# Nanobody variants against a Sphingomonadales DUF6894 protein

The target is a DUF6894 domain-containing protein from Sphingomonadales.

Target sequence: MPHFHFHVSNGTGETRDEEGVDLPDLDAAHARALSGIRSILREELGRGVLDFGGMIRITDPQGRLVREVPFDSAVEVRRSGRPR

Starting nanobody, numbered sequentially rather than by antibody convention: EVQLLESGGGEVQPGGSLRLSCAASGFTVSSYLVSWYRQAPGKQREWVSTISVHGGTFYAESVKGRFTISRDNAKNTLYLQMSSLRAEDTAVYYCAKNPYSSSGSAYYYGDPDYWGQGTLVTVKP

The two are predicted to dock like this:
Amino acid sequence: MPHFHFHVSNGTGETRDEEGVDLPDLDAAHARALSGIRSILREELGRGVLDFGGMIRITDPQGRLVREVPFDSAVEVRRSGRPR
Amino acid sequence: EVQLLESGGGEVQPGGSLRLSCAASGFTVSSYLVSWYRQAPGKQREWVSTISVHGGTFYAESVKGRFTISRDNAKNTLYLQMSSLRAEDTAVYYCAKNPYSSSGSAYYYGDPDYWGQGTLVTVKP
């Protein structure tokens, strides 16, 4: 089973994933990244902040980048207008 | 048409420095994941360094602290600054582009789809 690392970054720093996790494929890794981003954004929203400037970078065990997942790709932000 | 043209290879003494260049055409270098790979005689091609669409830089452990990847978007050119060179760095160096980066999200699937012809770096024993 492939092994992936999920590194979180924003404008102030990076949290590296030293342990990683075995997942069946890159689609599973991407879904895990989306879930992680939503968890981070939930915590930030609880403090009255939404900062979409961060991302999760997924690497293989050698450190080669396989995907970048920006925080804003994990949610749909709607600014619905008022009905006429 | 996508093309990648490496230059800057040559012979160098141990501990020396070289800067490799990769002139890109047919795509914008800042819009794709672009990388350096190398292949020593009798060995498999190995990943060396990557710069992402968002500007993050990544290095194989064997070159970390000695090599620096960069790009010049105005010249559409990727660079690899190599220092503290060792005999084991002797290889043909390739620049490469991964397929597809989707709008709003950076999806870098699989292995590169376009490669340059390579430039030879020889570090004397």
């Amino acid at each position: 089973m492939p092994h992936f690392h999920f590194h979180v970054s924003n404008g102030t720093g990076e949290t590296r994933d030293e342990e990683g996790v075995d997942l069946p494929d890159l689609d599973a890794a991407h879904a895990r990244a989306l879930s992680g981003i939503r968890s981070i954004l939930r915590e930030e929203l609880g403090r009255g902040v939404l900062d979409f400037g961060g991302m999760i970078r997924i690497t293989d065990p050698q450190g080669r980048l396989v995907r970048e997942v920006p925080f804003d790709s994990a949610v749909e932000v709607r600014r619905s207008g008022r009905p006429r | 048409e996508v093309q990648l043209l490496e230059s800057g290879g040559g012979e160098v003494q141990p501990g020396g420095s070289l800067r490799l260049s990769c002139a890109a055409s047919g795509f914008t270098v800042s819009s794709y994941l672009v990388s350096w790979y190398r292949q020593a005689p009798g060995k498999q091609r190995e990943w060396v360094s990557t710069i992402s669409v968002h500007g993050g830089t990544f290095y194989a452990e064997s070159v970390k602290g000695r090599f620096t990847i960069s790009r010049d978007n105005a010249k559409n050119t990727l660079y690899l600054q190599m220092s503290s060179l060792r005999a084991e760095d002797t290889a043909v160096y390739y620049c490469a582009k991964n397929p597809y980066s989707s709008s709003g999200s950076a999806y870098y699937y699989g292995d590169p789809d376009y490669w340059g012809q390579g430039t030879l770096v020889t570090v004397k024993p």

All structures and binding effects described here are computed predictions, not experimental measurements.

## Round 1: Ser52→Asn, Ser101→Gly and Tyr107→Ser

With Ser52→Asn in the binder's CDR2 loop and Ser101→Gly and Tyr107→Ser in CDR3, predicted affinity falls, so the starting design remains the running best. Originally, Ser52 hydrogen-bonds to target Glu68, Tyr107 grazes target Arg67, and Ser101 has no consistent partner. The variant cannot be placed reliably on the target, and the three effects cannot be separated.

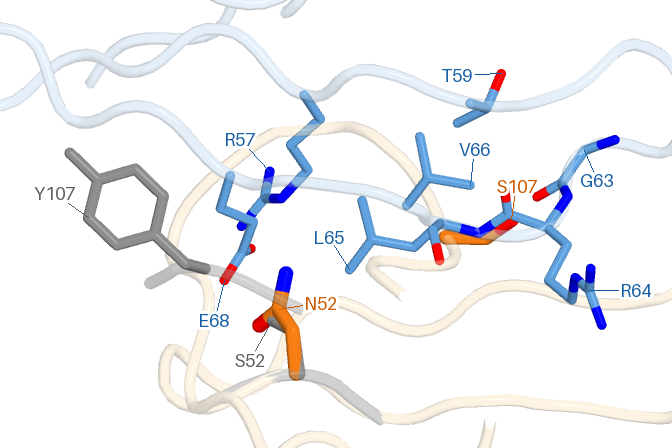
Tyr107→Ser and Ser52→Asn overlaid on the earlier pose, with old side chains gray, new ones orange, and target residues, including Leu65 and Glu68, blue. Here and below, any dashes link polar atoms that lie close in one sampled model; the text counts only contacts that most of the models share.

## Round 2: Gly104→Val

Gly104→Val in CDR3 leaves predicted affinity about the same and is not kept. Glycine makes no lasting contact and valine only brushes target Ser73, suggesting a peripheral position.

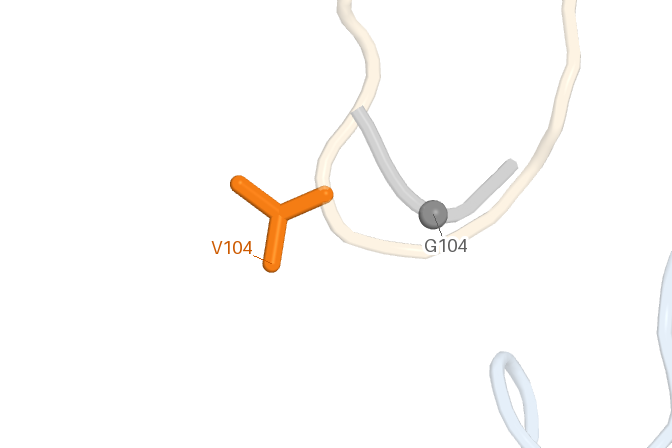
Gly104→Val, with the old binder overlaid on the new pose and no target residue near enough to draw.

## Round 3: Gly56→Ala and Thr57→Ile

The CDR2 swaps Gly56→Ala and Thr57→Ile give a better predicted binder, which becomes the running best. Where glycine only skims target Arg57, Ala56 packs against it, and binder Phe58 gains packing with target Thr59. Binder position 57 has no regular contact in either form. The alanine methyl may fill a small gap beside the arginine, although neither swap is tested alone.

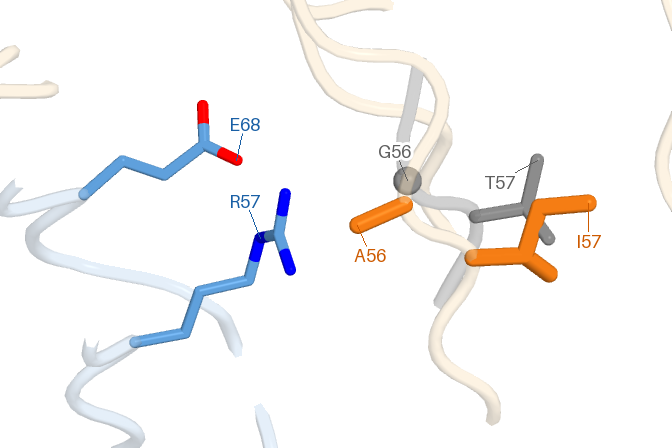
Gly56→Ala and Thr57→Ile with target Arg57 and Glu68.

## Round 4: Ser52→Arg and Tyr108→Arg

When Ser52→Arg in CDR2 accompanies Tyr108→Arg in CDR3, predicted affinity falls sharply. In the running best, Ser52 bonds to target Glu68 and Tyr108 rests against target His30 and Arg67. The variant has no dependable binding geometry. Crowding at 52 or charge repulsion from target Arg67 could be responsible.

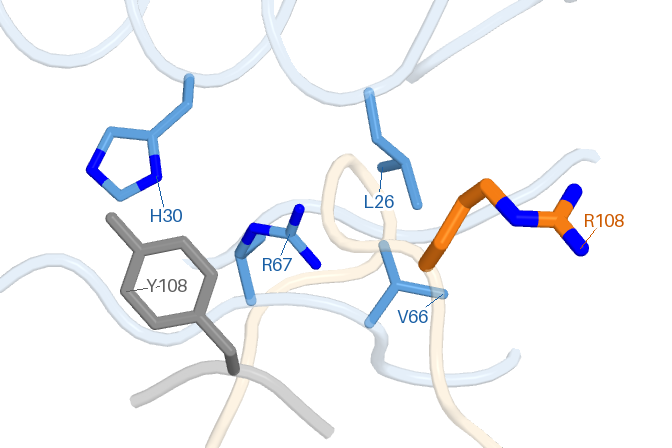
Tyr108→Arg overlaid on the earlier pose, with target Leu26, His30, Val66 and Arg67.

## Round 5: Tyr107→Arg

After Tyr107→Arg in CDR3, predicted affinity is essentially unchanged, and tyrosine stays. Both residues form a backbone-to-backbone hydrogen bond with target Glu68. That bond uses no side-chain atoms, which probably explains the tolerance.

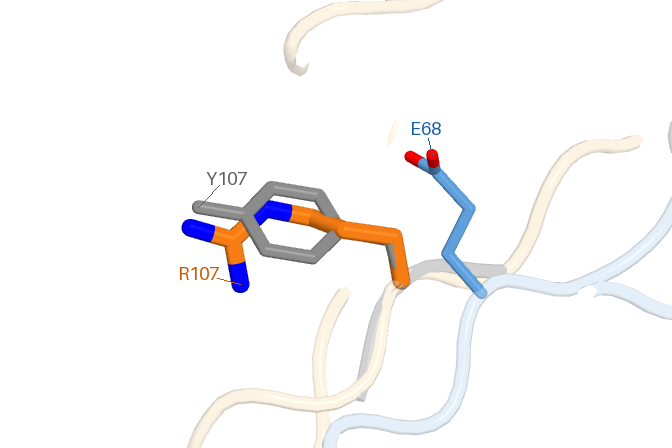
Tyr107→Arg beside target Glu68.

## Round 6: Ser52→Arg and Ala106→Tyr

Pairing Ser52→Arg in CDR2 with Ala106→Tyr in CDR3 produces a much poorer predicted binder. The serine hydroxyl that bonds to target Glu68 is removed, and a large ring replaces an alanine lying lightly against target His30, Glu68, Val69, Pro70 and Ser73. Either site may lack room, but no reliable complex is available to show this.

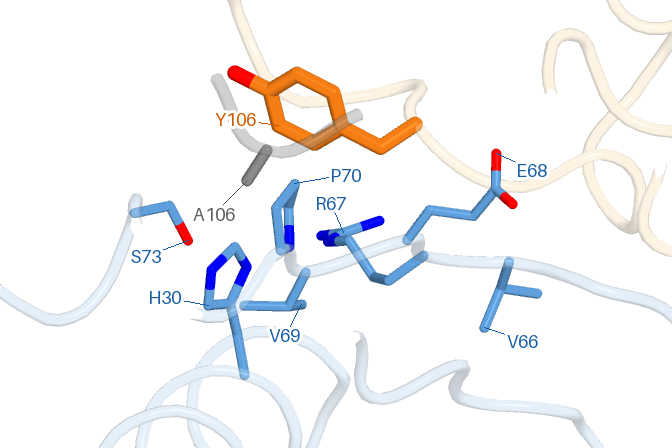
Ala106→Tyr overlaid on the earlier pose, with target residues including His30, Val69, Pro70 and Ser73.

## Round 7: Phe58→Arg and Tyr107→Phe

With Phe58→Arg in CDR2 and Tyr107→Phe in CDR3, predicted affinity falls steeply, and the binder's placement becomes uncertain. Phe58 normally lies against target Arg57, Thr59 and Leu65, so arginine would trade a nonpolar ring for a positive charge beside another. Phenylalanine at 107 could still make the backbone bond to target Glu68, leaving position 58 the likelier, though unproven, cause.

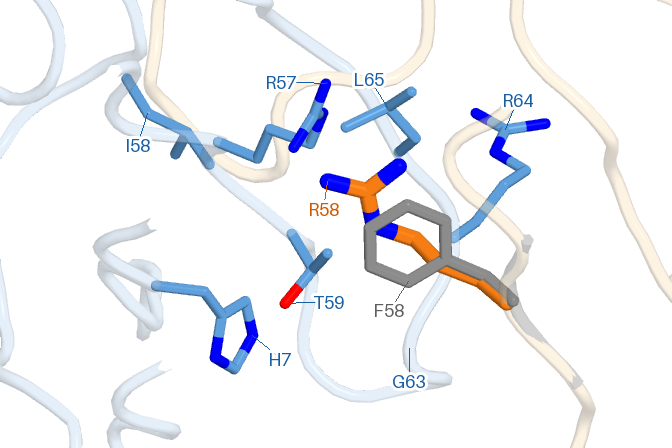
Phe58→Arg overlaid on the earlier pose, with target residues including Arg57, Thr59 and Leu65.

## Round 8: Ser52→Ile

Ser52→Ile alone in CDR2 yields a poorer predicted binder with no well-defined pose. Isoleucine is bulkier than serine, and its side chain cannot hydrogen-bond to target Glu68. Together with the earlier asparagine and arginine variants, this suggests a preference for a small hydrogen-bond donor.

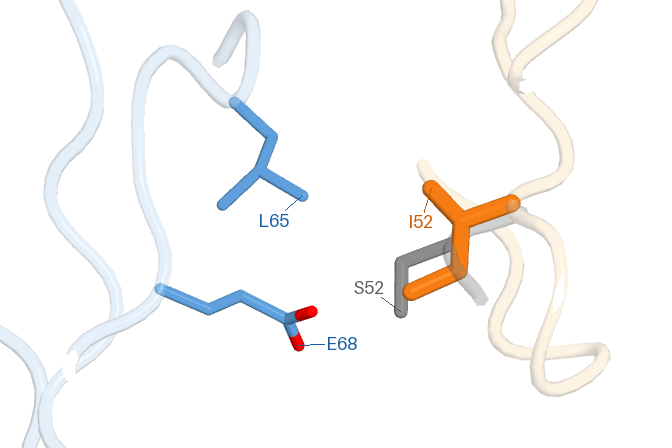
Ser52→Ile with target Leu65 and Glu68.

## Round 9: Ala56→Tyr

Following Ala56→Tyr in CDR2, predicted affinity falls. Alanine fits against target Arg57, whereas the tyrosine variant settles into no trustworthy arrangement. The site appears to accommodate a methyl group more readily than an aromatic ring.

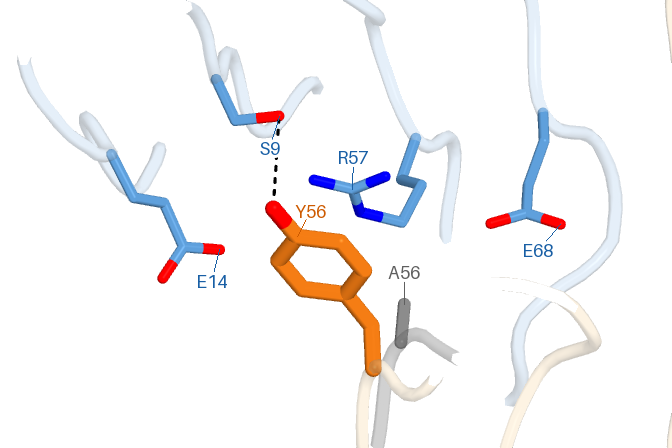
Ala56→Tyr with target Ser9, Glu14, Arg57 and Glu68.

## Round 10: Tyr107→Gln

Tyr107→Gln in CDR3 gives a comparable predicted binder, leaving the running best in place. The backbone bond to target Glu68 persists, and binder Tyr109 adds packing against target Arg67 without evident benefit. As with arginine, the main chain seems to matter most here.

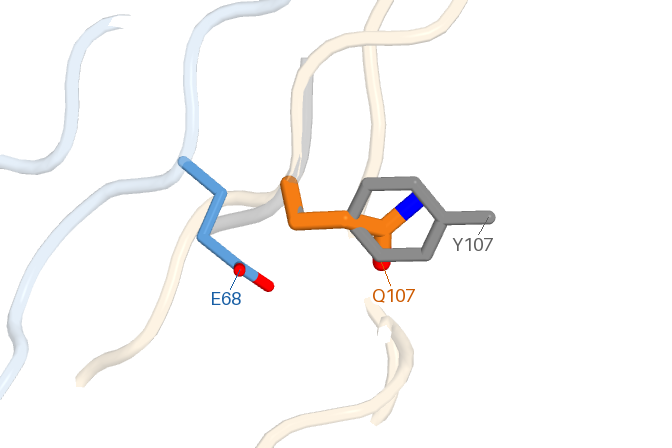
Tyr107→Gln beside target Glu68.

## Round 11: Ser105→Gly

With Ser105→Gly in CDR3, predicted affinity rises sharply, and the variant becomes the running best. Serine's hydrogen bond to target Asp72 disappears, and glycine only grazes target Pro70 and Ser73. Nearby, however, binder Tyr107 gains packing against target Glu68 and Pro70, as does binder Tyr109 against target Arg67. Glycine's small size and backbone freedom may let the loop seat more closely, outweighing the lost bond.

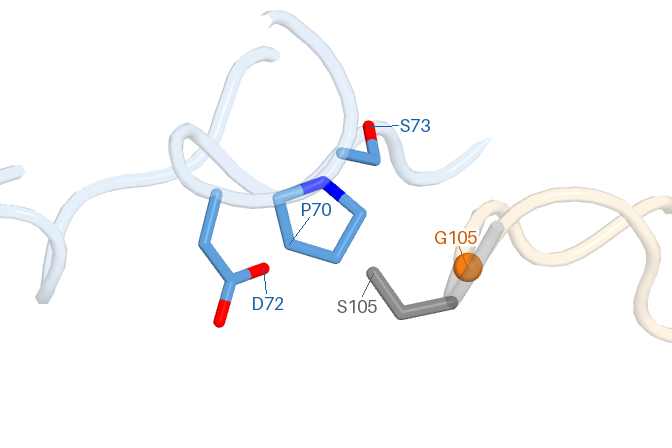
Ser105→Gly with target Pro70, Asp72 and Ser73.

## Round 12: His54→Tyr

His54→Tyr in CDR2 makes a poorer predicted binder. Both rings pack against target Met55 and Glu68, but only histidine hydrogen-bonds to the glutamate. Binder Tyr107 also loses its packing with target Pro70. The compact imidazole seems better shaped to present a donor to the carboxylate.

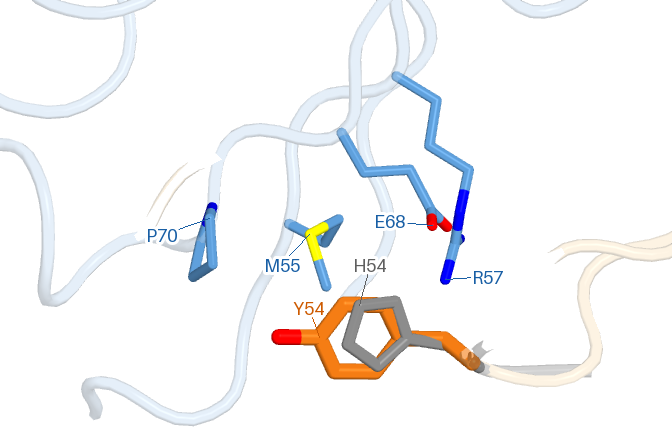
His54→Tyr with target Met55, Arg57, Glu68 and Pro70.

## Round 13: Tyr32→Asp, Val53→Ile and Pro99→Asp

Combining Tyr32→Asp in CDR1, Val53→Ile in CDR2 and Pro99→Asp in CDR3 gives a better predicted binder, and all three enter the running best. Positions 32 and 99 lack persistent target contacts before and after, while either residue at 53 only brushes target Glu68. The contacts do not explain the gain.

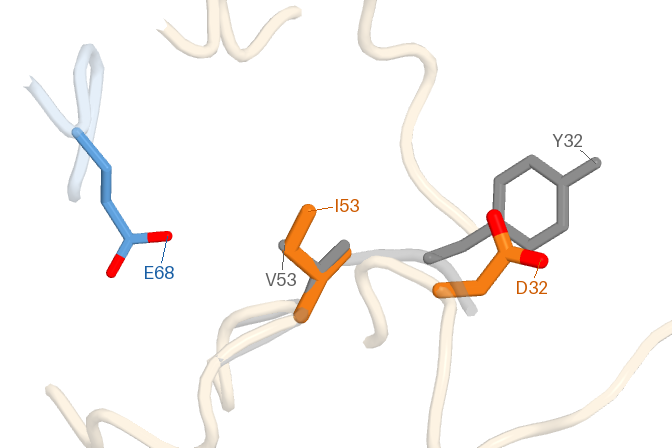
Val53→Ile and Tyr32→Asp with target Glu68.

## Round 14: Ala56→Gly, Ile57→Thr and Ala106→Thr

When Ala56→Gly and Ile57→Thr in CDR2 join Ala106→Thr in CDR3, predicted affinity falls steeply. Packing between position 56 and target Arg57 dwindles to a light touch, and binder position 57 still has no steady partner. Thr106 packs against and hydrogen-bonds to target His30, while binder Tyr108 loses its packing there. The lost packing in both loops may outweigh the new bond.

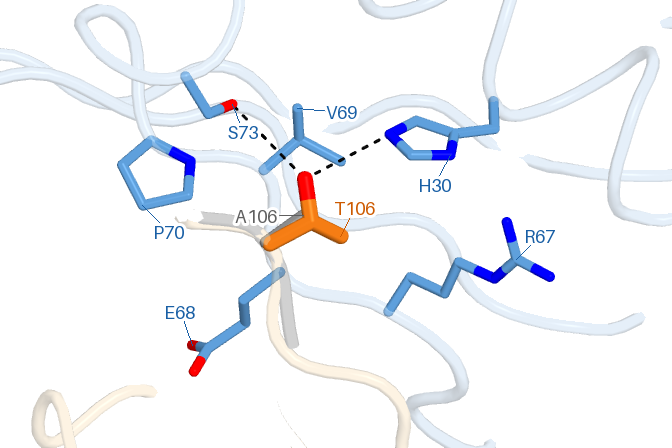
Ala106→Thr with target residues including His30, Arg67 and Val69.

## Round 15: His54→Arg and Gly105→Phe

The variant carrying His54→Arg in CDR2 and Gly105→Phe in CDR3 is a much poorer predicted binder. Arg54 stays against target Met55 but, despite its complementary charge, loses both the packing and the hydrogen bond with target Glu68. Phe105 packs against target Ser73, which glycine only skims, yet may restrict the loop. Either swap could contribute.

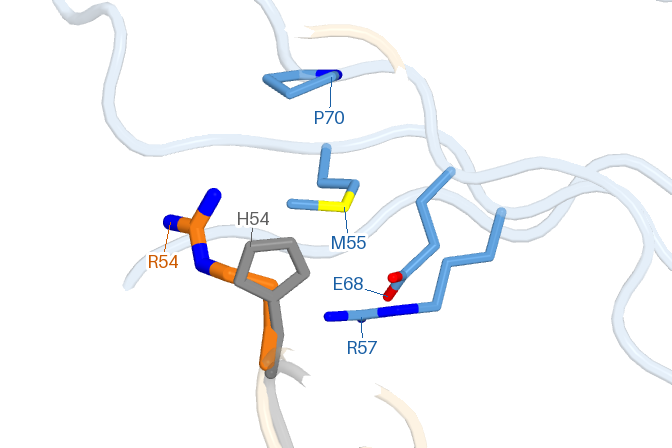
His54→Arg with target Met55, Arg57, Glu68 and Pro70.

## Round 16: Gly104→Tyr and Ala106→Thr

With the CDR3 swaps Gly104→Tyr and Ala106→Thr, predicted affinity falls. Position 104 remains in marginal contact with target Ser73. Threonine replaces alanine's light contacts with packing against target His30 and Val69 and a hydrogen bond to target Ser73, but binder Tyr107 no longer packs against target Pro70. The added bulk may shift the loop.

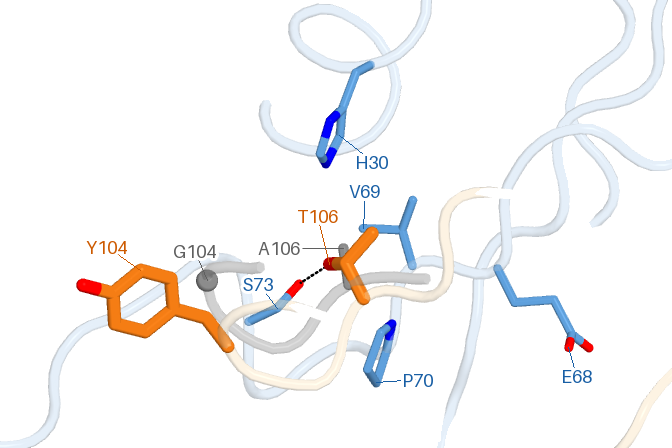
Ala106→Thr and Gly104→Tyr with target His30, Glu68, Val69, Pro70 and Ser73.

## Round 17: Tyr109→Phe

Tyr109→Phe in CDR3 produces a far poorer predicted binder. Phenylalanine keeps the packing along target Leu65, Val66, Arg67 and Glu68, and the backbone bond to Val66, but loses the hydrogen bond to Glu68. Binder Lys64 also comes close to the like-charged target Arg16. Because the swap removes only a hydroxyl, that group's bond to the glutamate is probably a major anchor.

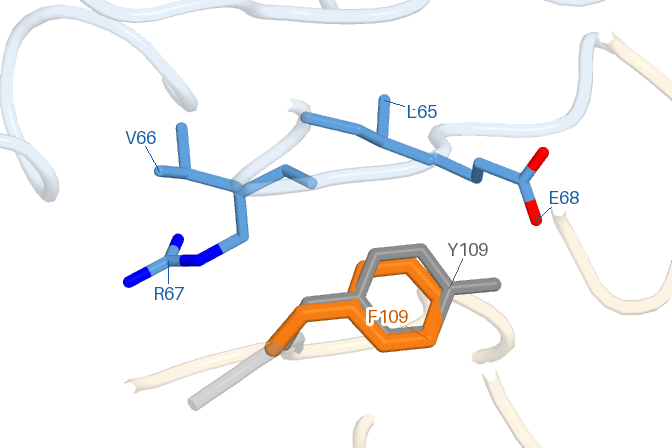
Tyr109→Phe with target Leu65, Val66, Arg67 and Glu68.

## Round 18: His54→Ile and Tyr109→Ile

After His54→Ile in CDR2 and Tyr109→Ile in CDR3, predicted affinity falls sharply, and no convincing complex emerges. Both original rings pack against target Glu68 and hydrogen-bond to it. Isoleucine offers neither a flat surface nor a side-chain donor, so the carboxylate would plausibly be left short of partners.

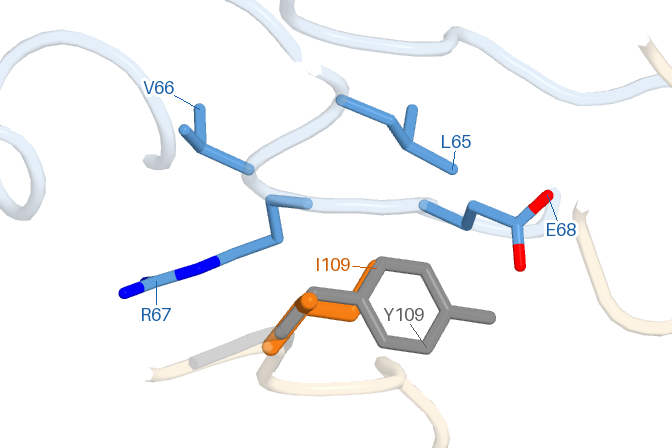
Tyr109→Ile with target Leu65, Val66, Arg67 and Glu68.

## Round 19: Ala106→Thr

On its own, Ala106→Thr in CDR3 gives a poorer predicted binder. Threonine packs against and hydrogen-bonds to target His30, which alanine only grazes, so the contacts do not explain the loss. A branched side chain may fit this part of the loop less well. The larger fall in round 14 suggests that the swaps at 56 and 57 jointly add a cost of their own.

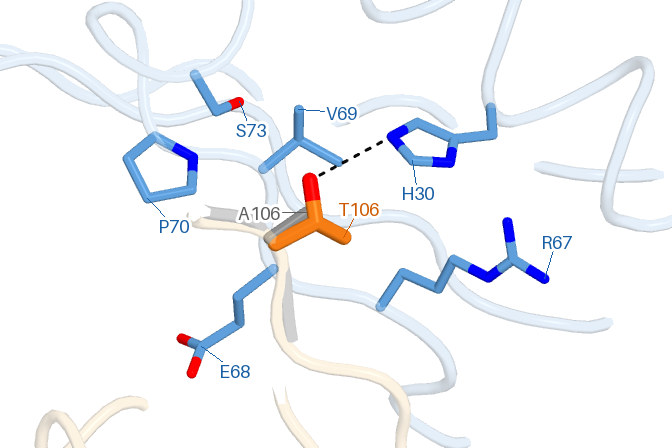
Ala106→Thr with target residues including His30, Val69 and Ser73.

## The overall best design and what the target favors

The overall best is the round 13 design, a far better predicted binder than the start, with a confidently modelled interface. It carries Tyr32→Asp, Val53→Ile, Gly56→Ala, Thr57→Ile, Pro99→Asp and Ser105→Gly.

Final sequence: EVQLLESGGGEVQPGGSLRLSCAASGFTVSSDLVSWYRQAPGKQREWVSTISIHGAIFYAESVKGRFTISRDNAKNTLYLQMSSLRAEDTAVYYCAKNDYSSSGGAYYYGDPDYWGQGTLVTVKP

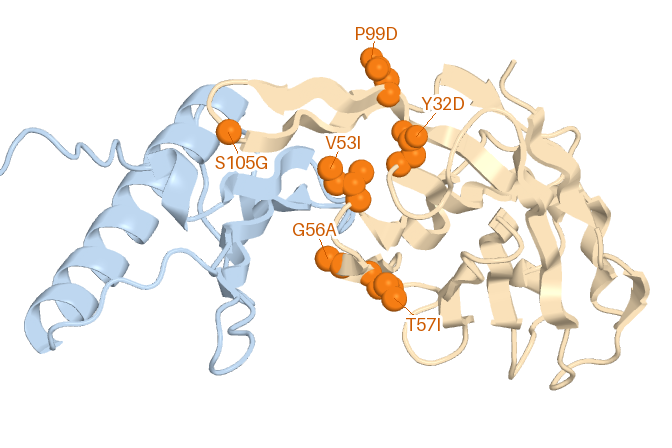
The final complex, with the target pale blue, the binder pale orange, and side chains that differ from the start as orange spheres.

The predictions favor a binder that pairs its CDR3 backbone with the target strand at Val66 and Glu68, through binder positions 109 and 107. They also favor surrounding the target's Glu68 side chain with hydrogen-bond donors: a small serine at 52, histidine at 54 and the tyrosine hydroxyl at 109.

Around this center, the favored design packs aromatic rings against the target, with binder Phe58 on target Arg57, Thr59 and Leu65, and binder Tyr108 on target His30 and Arg67. Target Arg64 is held by a salt bridge with binder Asp111, a hydrogen bond with framework Tyr37 and packing from framework Trp47.

Small binder residues are preferred at 56 (alanine), 105 (glycine) and 106 (alanine). Positions 104 and 107 tolerate the single swaps tried, although those tests precede the glycine at 105. The predictions argue against bulk at 52, 56 or 106, against removing donors to target Glu68 and, less certainly, against arginine at 58 or 108. An added hydrogen bond at 105 or 106 is not in itself a reason to choose a larger side chain.